The target is a tail assembly chaperone: MPGIFYRRDMNPEEELRFYENLKRDLPGKERELKSMEQTMRGKKGAELDAIKRKAGTLAMEIGGMKNTIKAIKHKRGLK

The starting antibody Fv, numbered sequentially along each chain: VH: QVQLQQSGPRLVRPSQTLSLTCAISGDSVTSSNDYLSWIRQSPSRGLEWLGRTHIKLYGANDYAVSVKSRITVNPDTSRNQFTLQLNSVTPEDTALYYCARERFDDDDGLVFYFDYWGQGTLVTVSS VL: QSALTQPASVSGSPGQSITISCTGTSSDVGLQLFVNWYQQHPDKAPKVLLYEVSKRPSGVSSRFSGSKSGNTASLTISGLQAEDQADYHCSSLDDSNRPVFGGGTKLTVL

Modelled complex:
């Protein structure tokens, strides 16, 4: 998935920092996507398509972040 | 209930483009974070995931490395219709092709499984 | 070419329990959490049985259970029935969250 890449060669300290950075950044990404969805209302044609493309890229990035957070959390027994 | 209906030609000549269409109907077409995936199956390779696209949004395409240079999945989210294009086919692309809905989340968080599948389309690549 | 290894076939008699294994080649993120199982009868599309190792979607019998130890996930079918005769596929995610499938296992009910 674009924008999110889990490296298998991370040591435990690097992995925990990566996890914490994802958790820190995720809420802002989610707010940005919600804002784009609101902006789509009342749009048509090329303007709507452009917003949909940006939102789709962001949605995939958010999905990758959530997946990686869940997997590291499970692997490491984190809260 | 969700239904996925596939259509497209069953015979394609080598070097041509394989093109298949998947139409989604039912209540889940309004879900905010689901993907449409294409998966193929052959006796020699088993099930092979090819790519995904977001059902509601554009630009969220992801493709298997093995086909990335040849594949496009094109959404028409206004019609809940999705087209697989696989360029420059060879006989090794002969397979049973499925579209499937990929669930990315539920009430308990993020998930990754294929809950609804199309009926399958056997595509033969032959001279 | 599959990153997930399954036995080609298993068999059992009605009423028995059988287990199908699915082994990854690494301890990556995909194999630790996101293992799914699909049942496929002849000439039918696959149907999800389990996701996230052991979770059952609504409508799937409790005779199907899943577990994981290290890099190996297992599907257990208890109280084997004739209609359980099918192909079984495991799947997971690679490091880029792309689906990968095992080679499939043919279950024969004798």
């Amino acid at each position: 998935m674009p924008g999110i890449f889990y490296r298998r060669d991370m040591n435990p300290e690097e992995e925990l920092r990566f996890y914490e950075n994802l958790k820190r950044d995720l809420p802002g990404k989610e707010r940005e996507l919600k804002s784009m969805e609101q902006t789509m209302r009342g749009k048509k044609g090329a303007e709507l398509d452009a917003i949909k493309r940006k939102a789709g890229t962001l949605a995939m990035e958010i999905g990758g972040m959530k997946n990686t957070i869940k997997a590291i959390k499970h692997k490491r027994g984190l809260k | 209930q969700v239904q996925l209906q596939q259509s497209g030609p069953r015979l394609v000549r080598p070097s041509q483009t394989l093109s298949l269409t998947c139409a989604i109907s039912g209540d889940s077409v309004t879900s905010s974070n689901d993907y449409l995936s294409w998966i193929r199956q052959s006796p020699s390779r088993g099930l092979e995931w090819l790519g995904r696209t977001h059902i509601k949004l554009y630009g969220a395409n992801d493709y298997a490395v093995s086909v990335k240079s040849r594949i496009t999945v094109n959404p028409d989210t206004s019609r809940n219709q999705f087209t697989l294009q696989l360029n420059s086919v060879t006989p090794e692309d002969t397979a049973l092709y499925y579209c499937a809905r990929e669930r990315f989340d539920d009430d308990d968080g993020l998930v990754f499984y294929f809950d609804y599948w199309g009926q399958g389309t056997l595509v033969t690549v032959s001279s | 070419q599959s990153a997930l290894t399954q036995p080609a076939s298993v068999s059992g008699s009605p009423g028995q329990s059988i287990t199908i294994s699915c082994t990854g080649t690494s301890s990556d993120v995909g194999l630790q959490l996101f293992v799914n199982w699909y049942q496929q009868h002849p000439d039918k599309a696959p149907k999800v049985l389990l996701y996230e190792v052991s979770k059952r979607p609504s409508g799937v019998s409790s005779r199907f259970s899943g577990s994981k130890s290290g890099n190996t996930a297992s599907l257990t079918i208890s109280g084997l029935q004739a209609e359980d005769q099918a192909d079984y596929h495991c799947s997971s995610l690679d490091d880029s969250n792309r689906p990968v499938f095992g080679g499939g296992t043919k279950l024969t009910v004798l």

All structures and outcomes here are computed rather than measured, with each effect judged by comparing how a structure prediction model rates the interfaces.

VH Ala60 rests against target Gly56 and Met60, while VL Ser26 only grazes target Arg8. What does VH Ala60→Asn/VL Ser26→Gln do to the starting design?

Prediction: The mutant is predicted to bind more weakly, so the start remains the running best. It cannot be placed reliably on the target, which leaves its new contacts unknown, and either replacement could be responsible.

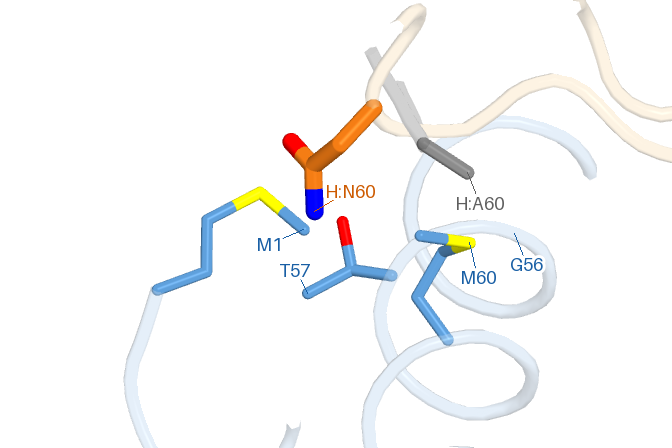
VH Ala60→Asn near target Gly56, Thr57 and Met60, with the old side chain gray, the new one orange and target residues blue. Here and below, any dashes link polar atoms that lie close in one sampled model; the text counts only contacts that most of the models share.

VL Asp95, in CDR-L3, forms a salt bridge with target Arg8. What follows from VL Asp95→Ser?

Prediction: This replacement is predicted to weaken binding and is dropped. No dependable structure shows where the serine goes. It lacks aspartate's charge and is also shorter, so it may simply reach too little of the target loop around Arg8.

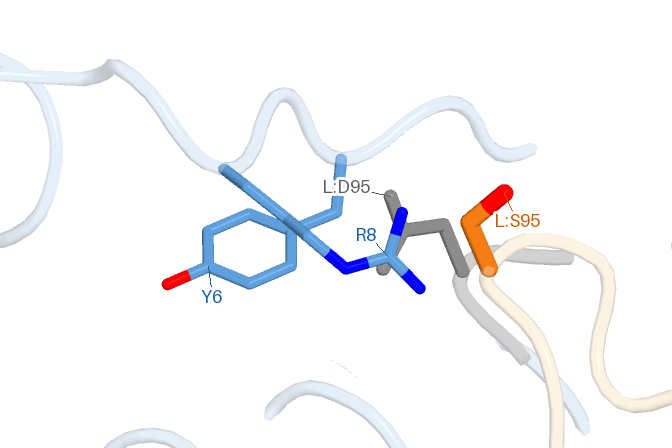
VL Asp95→Ser beside target Tyr6 and Arg8.

The ring of VH Tyr35, in CDR-H1, lies against target Met60. How does VH Tyr35→Asp fare?

Prediction: It is predicted to be harmful, and tyrosine stays. The mutant's contacts are uncertain, but a small charged group is probably a poor substitute for an aromatic ring beside a nonpolar methionine.

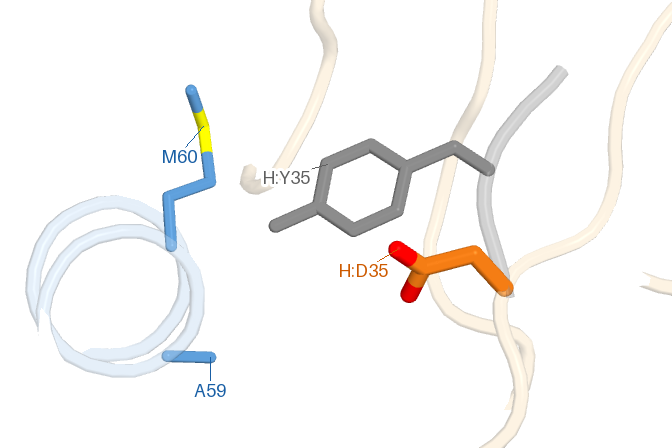
VH Tyr35→Asp beside target Ala59 and Met60.

Return to VL Asp95 and its salt bridge with target Arg8. What is the effect of VL Asp95→Gln?

Prediction: The replacement is predicted to be harmless but no improvement, so the running best keeps aspartate. Glutamine only brushes target Phe5, Tyr6 and Arg8. The salt bridge therefore seems dispensable, and glutamine's greater reach may preserve light contact that serine cannot.

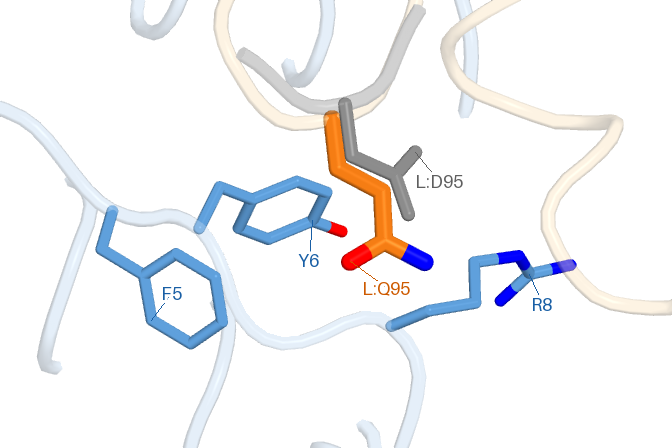
VL Asp95→Gln with target Phe5, Tyr6 and Arg8.

VH Tyr58 lies along target Asp49, Lys52 and Arg53, sharing a backbone hydrogen bond with that lysine. VL Glu52 forms a salt bridge with target Lys70. What happens with VH Tyr58→Asn/VL Glu52→Asp?

Prediction: Together they are predicted to weaken binding, and neither is kept. The mutant's placement is uncertain. Asparagine offers less packing surface and aspartate has less reach toward the lysine, so either could explain the loss.

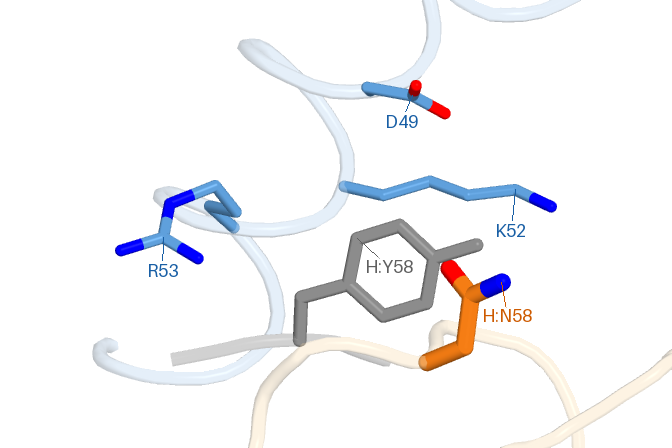
VH Tyr58→Asn with target Asp49, Lys52 and Arg53.

VH Leu57, in CDR-H2, covers target Ala55 and Gly56, and VL Ser26 sits at the fringe of target Arg8. How does VH Leu57→Ile/VL Ser26→Thr compare with the running best?

Prediction: This mutant is predicted to bind more weakly and is set aside. Both new side chains branch next to the backbone, which might strain their loops, but there is no trustworthy structure to check that idea against.

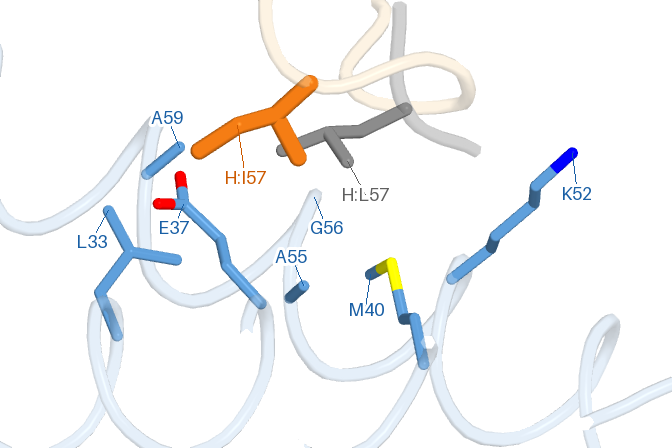
VH Leu57→Ile among target residues including Met40, Ala55, Gly56 and Ala59.

VH Tyr35 contacts target Met60, and VL Val29 contacts target Tyr6 and Ala71. VL Asn97 touches target Met1 and hydrogen-bonds to target Asn67. What comes of VH Tyr35→Phe/VL Val29→Ile/VL Asn97→Phe?

Prediction: The combination is predicted to be harmful and is not carried forward. Its contacts cannot be read with confidence. Phenylalanine cannot make asparagine's side-chain hydrogen bond, a plausible cost, although the other replacements may contribute.

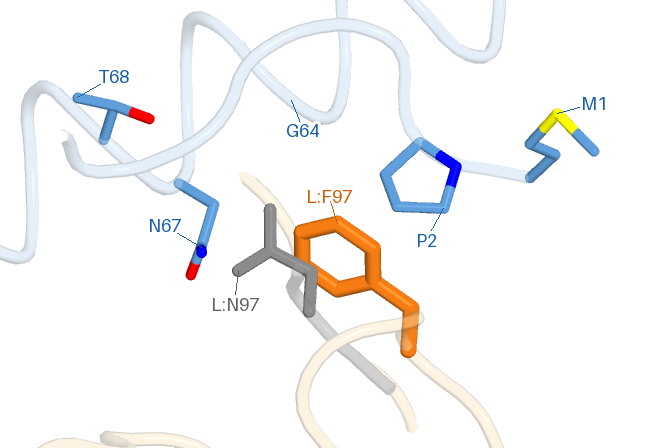
VL Asn97→Phe near target Met1, Gly64, Asn67 and Thr68.

VH Leu110 lies against target Gly63, Lys66 and Asn67, with a backbone hydrogen bond to target Lys70. VL Glu52 pairs with that same Lys70, and VH Ala60 meets target Gly56 and Met60. What does VH Ala60→Tyr/VH Leu110→Ile/VL Glu52→Asp do?

Prediction: It is predicted to weaken binding, leaving the running best unchanged. No reliable arrangement emerges. Altering two partners of target Lys70 may be costly, but that cannot be separated from adding the tyrosine.

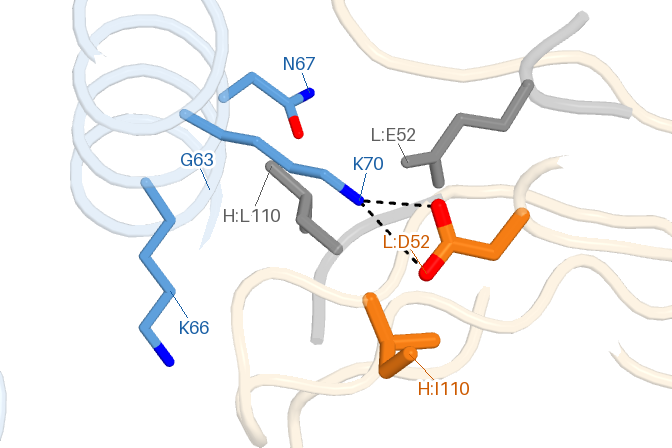
VH Leu110→Ile/VL Glu52→Asp with target Gly63, Lys66, Asn67 and Lys70.

In CDR-L3, VL Asp95 pairs with target Arg8, while VL Asn97 meets target Met1 and hydrogen-bonds to target Asn67. What is expected of VL Asp95→Glu/VL Asn97→Leu?

Prediction: The mutant is predicted to bind more weakly and is discarded. Its geometry is unresolved. Glutamate keeps the charge whereas leucine removes a polar amide, so suspicion again falls on VL position 97, without proof.

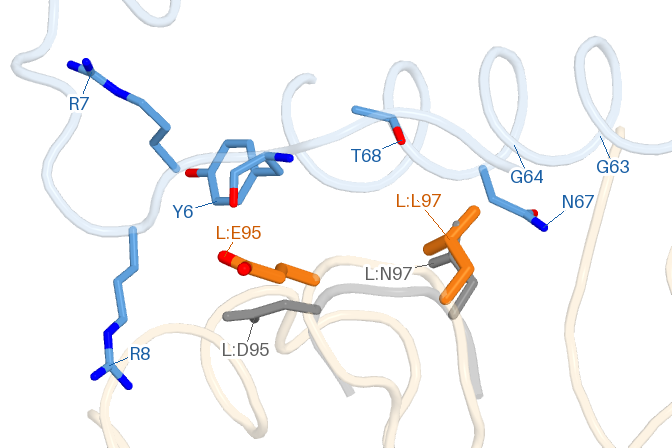
VL Asp95→Glu/VL Asn97→Leu near target Tyr6, Arg8, Asn67 and Thr68.

VH Ala60 offers just a methyl group to target Gly56 and Met60. What happens with VH Ala60→Arg alone?

Prediction: This mutant is predicted to bind about as tightly as the running best, which keeps alanine. Arginine only skims target Arg53, and the hydrogen bonds from VH Leu110 to target Lys70 and from VL Asn97 to target Asn67 disappear. The contacts do not explain why this costs so little, but a long side chain can evidently be accommodated.

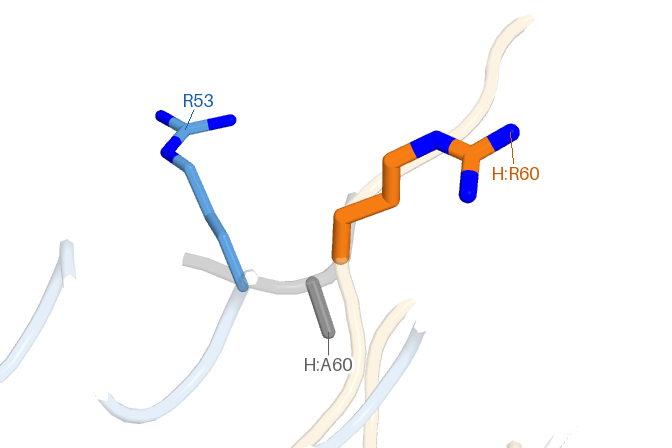
VH Ala60→Arg near target Arg53, with the old binder overlaid on the new pose.

VH Leu57 covers target Ala55 and Gly56, VH Phe112 meets target Met1 and Asn67, and VL Leu33 lies against target Lys70, Ala71 and His74. How does VH Leu57→Pro/VH Phe112→Trp/VL Leu33→Glu fare?

Prediction: It is predicted to bind far more weakly and is dropped. No dependable placement is found. Proline could distort CDR-H2, tryptophan could crowd its neighbours, and glutamate puts charge where a nonpolar group packed, but their shares are unknown.

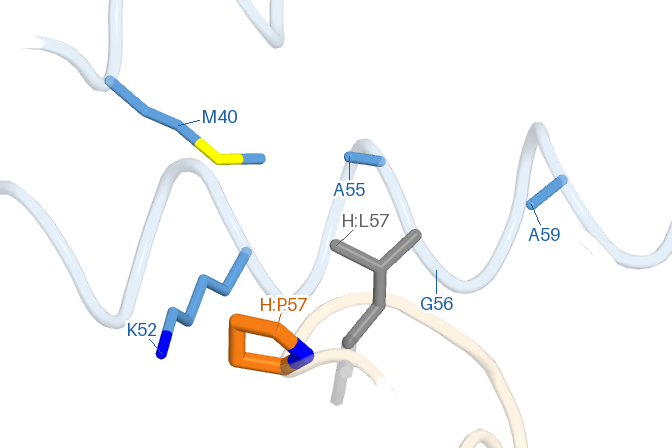
VH Leu57→Pro near target Met40, Ala55 and Gly56, with the mutant overlaid on the earlier design's pose.

VH Asn33, in CDR-H1, makes no consistent contact with the target. What does VH Asn33→Leu do?

Prediction: The replacement is predicted to strengthen binding, and this mutant becomes the running best. Leucine settles against target Ala59 and Ile62, probably covering a nonpolar patch that suited asparagine poorly. Nearby, VH Ser32 gains a hydrogen bond to target Glu37, and VH His54 meets target Gly56 and Ala59. In exchange, VH Tyr35 leaves target Met60, VH Ala60 leaves target Gly56, and VH Leu110 loses its bond to target Lys70.

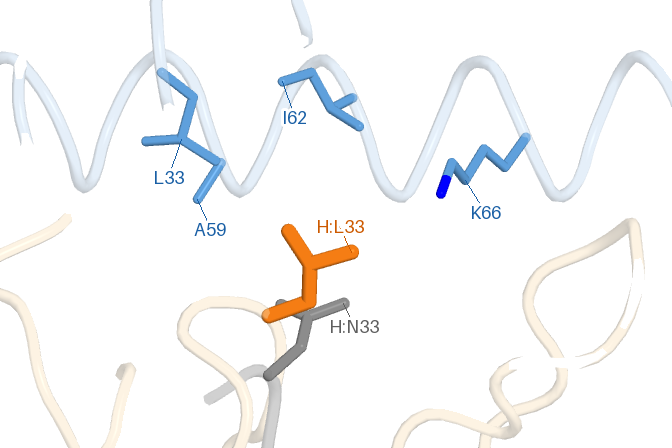
VH Asn33→Leu with target Leu33, Ala59, Ile62 and Lys66.

VH Tyr58 still lies along target Asp49, Lys52 and Arg53, bonded backbone to backbone with the lysine. VH Asp108 has no steady partner on the target. What follows from VH Tyr58→Leu/VH Asp108→Asn?

Prediction: The pair is predicted to be helpful and joins the running best. Leucine keeps tyrosine's contacts, suggesting the ring is unnecessary, while the asparagine finds no steady partner. VH Leu110 regains its bond to target Lys70 and VL Asn97 meets target Met1, though VH Leu57 loses touch with target Met40. The gain cannot be assigned to either replacement alone.

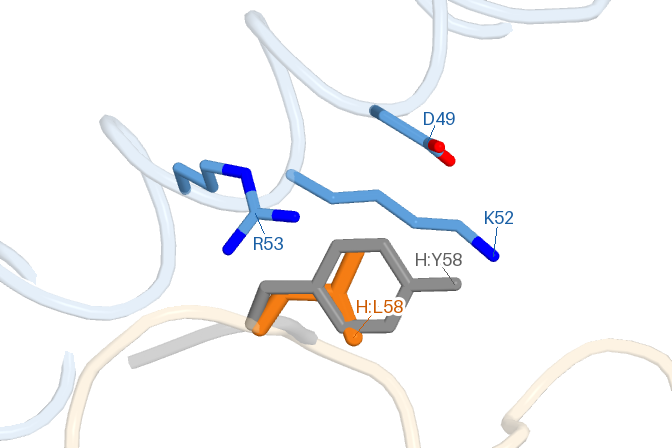
VH Tyr58→Leu with target Asp49, Lys52 and Arg53.

In the running best, VH Ala60 touches target Gly56 and Met60, VL Phe34 rests on target Asn67 and Lys70, and VL Glu52 forms its salt bridge with that lysine. What comes of VH Ala60→Leu/VL Phe34→Gly/VL Glu52→Arg?

Prediction: These replacements are predicted to be very harmful, and none is kept. The structure is too uncertain to interpret. Glycine removes an aromatic surface and arginine brings like charge toward target Lys70, both plausible costs, though neither is isolated.

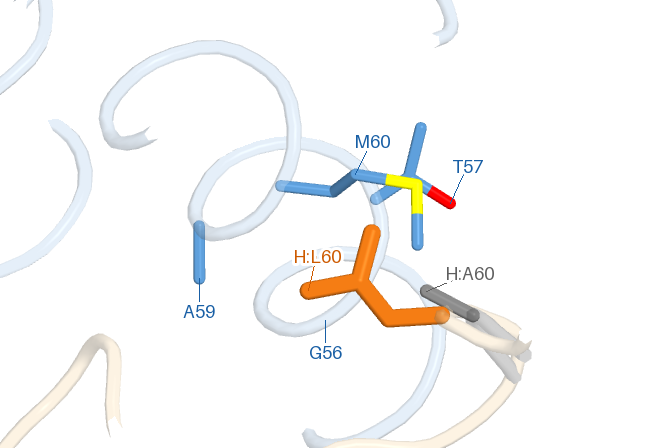
VH Ala60→Leu near target Gly56, Thr57, Ala59 and Met60, with the mutant overlaid on the earlier design's pose.

VH Leu110 contacts target Lys66, Asn67 and Lys70, with a backbone hydrogen bond to the last. VL Gln32 has no regular target contact, and VL Ser96 just reaches target Met1. How does VH Leu110→His/VL Gln32→Trp/VL Ser96→Phe compare?

Prediction: The mutant is predicted to bind more tightly and becomes the running best. VL Phe96 now lies against target Phe5. The histidine only grazes target Asn67 and Lys70, the tryptophan has no steady contact, and VL Asn97 leaves target Met1. Packing between the two phenylalanines could explain the gain, but all three replacements arrive together.

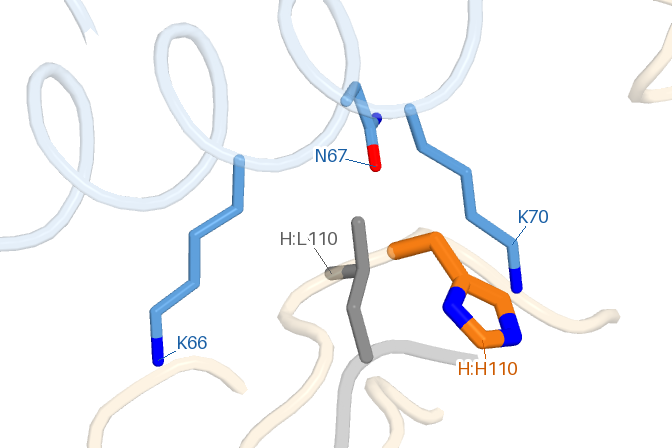
VH Leu110→His with target Lys66, Asn67 and Lys70.

VL Leu93, in CDR-L3, makes marginal contact with target Asn67. What is the effect of VL Leu93→Phe?

Prediction: It is predicted to strengthen binding and is carried forward. Phenylalanine itself still only brushes target Asn67. However, VH Phe112 now meets target Gly63, VL Trp32 meets target Ala71, and VL Phe34 meets target His74. VH Thr77 loses its hydrogen bond to target Lys52, and VL Leu33 leaves target Lys70. The larger ring probably acts indirectly, by repositioning neighbouring loops.

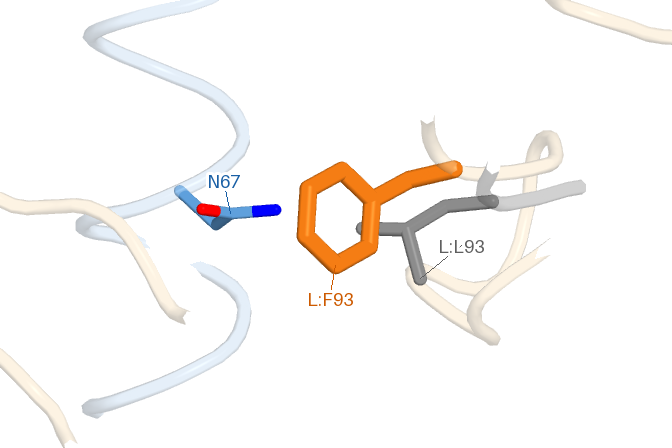
VL Leu93→Phe beside target Asn67.

VH Asn61 lightly touches target Met60, as VL Asp28 does target Arg8. What happens with VH Asn61→Gly/VL Asp28→Gly?

Prediction: The pair is predicted to be harmless, with no gain, so the running best stands. VH Gly61 has no steady contact, and VL Gly28 still skims target Arg8. VH His54 gains a hydrogen bond to the backbone of target Gly56, while VH Ala60 leaves target Gly56 and Met60. The removed side chains probably contribute little.

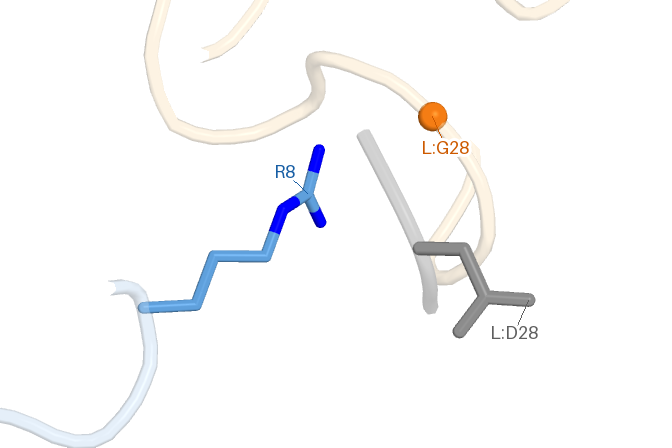
VL Asp28→Gly near target Arg8, with the old binder overlaid on the new pose.

VL Trp32 now rests against target Tyr6 and Ala71. What does VL Trp32→Phe do?

Prediction: The mutant is predicted to bind about as tightly, and tryptophan is retained. Phenylalanine makes no consistent target contact, which suggests that tryptophan's packing adds little.

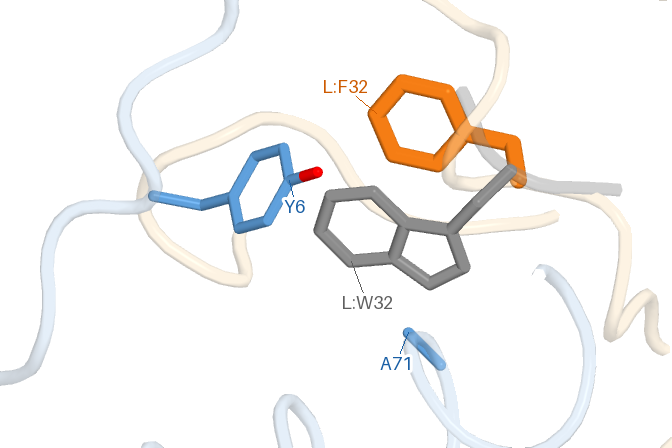
VL Trp32→Phe with target Tyr6 and Ala71.

The overall best carries VH Asn33→Leu/Tyr58→Leu/Asp108→Asn/Leu110→His and VL Gln32→Trp/Leu93→Phe/Ser96→Phe, and it is predicted to bind far more tightly than the start.

Its sequence is: VH: QVQLQQSGPRLVRPSQTLSLTCAISGDSVTSSLDYLSWIRQSPSRGLEWLGRTHIKLLGANDYAVSVKSRITVNPDTSRNQFTLQLNSVTPEDTALYYCARERFDDDNGHVFYFDYWGQGTLVTVSS VL: QSALTQPASVSGSPGQSITISCTGTSSDVGLWLFVNWYQQHPDKAPKVLLYEVSKRPSGVSSRFSGSKSGNTASLTISGLQAEDQADYHCSSFDDFNRPVFGGGTKLTVL

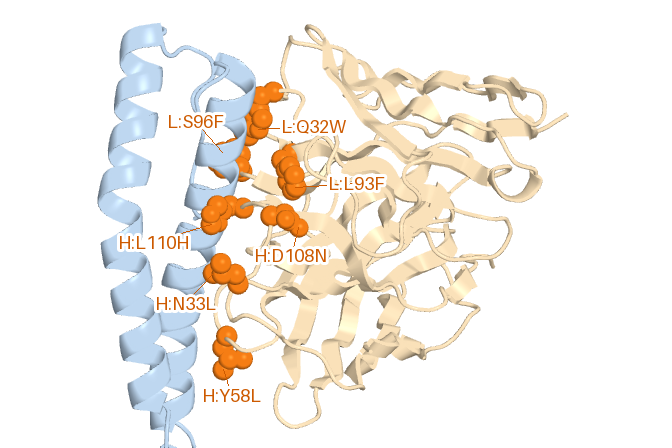
The whole final complex, with the target pale blue, the binder pale orange and side chains that differ from the start as orange spheres.

The predictions favor a binder that covers the small and nonpolar residues of the target helix from Ala55 to Gly63. In the final model, VH Leu33, Tyr35, His54, Leu57, Ala60 and Phe112 do this work. The clearest evidence supports leucine at VH 33, against target Ala59 and Ile62, and tyrosine over aspartate at VH 35. At VH 58, leucine suffices to lie along target Asp49, Lys52 and Arg53.

Farther along the helix, the predictions favor aromatic packing mixed with polar partners. VL Phe34 spans target Asn67 to His74, VL Glu52 pairs with target Lys70, VH Asp106 pairs with target Lys66, and VL Asn97 hydrogen-bonds to target Asn67 and Thr68. Phenylalanine at VL 93 is predicted to help despite little direct contact. At the target's N-terminal loop, VL Phe96 meets Phe5, and VL 95 accepts aspartate or glutamine.

The predictions argue directly against aspartate at VH 35 and serine at VL 95. More tentatively, because these replacements come only in combinations, they disfavor nonpolar residues at VL 97, shortening VL Glu52 or reversing its charge, removing the ring of VL Phe34, placing charge at VL 33, and isoleucine or proline at VH 57.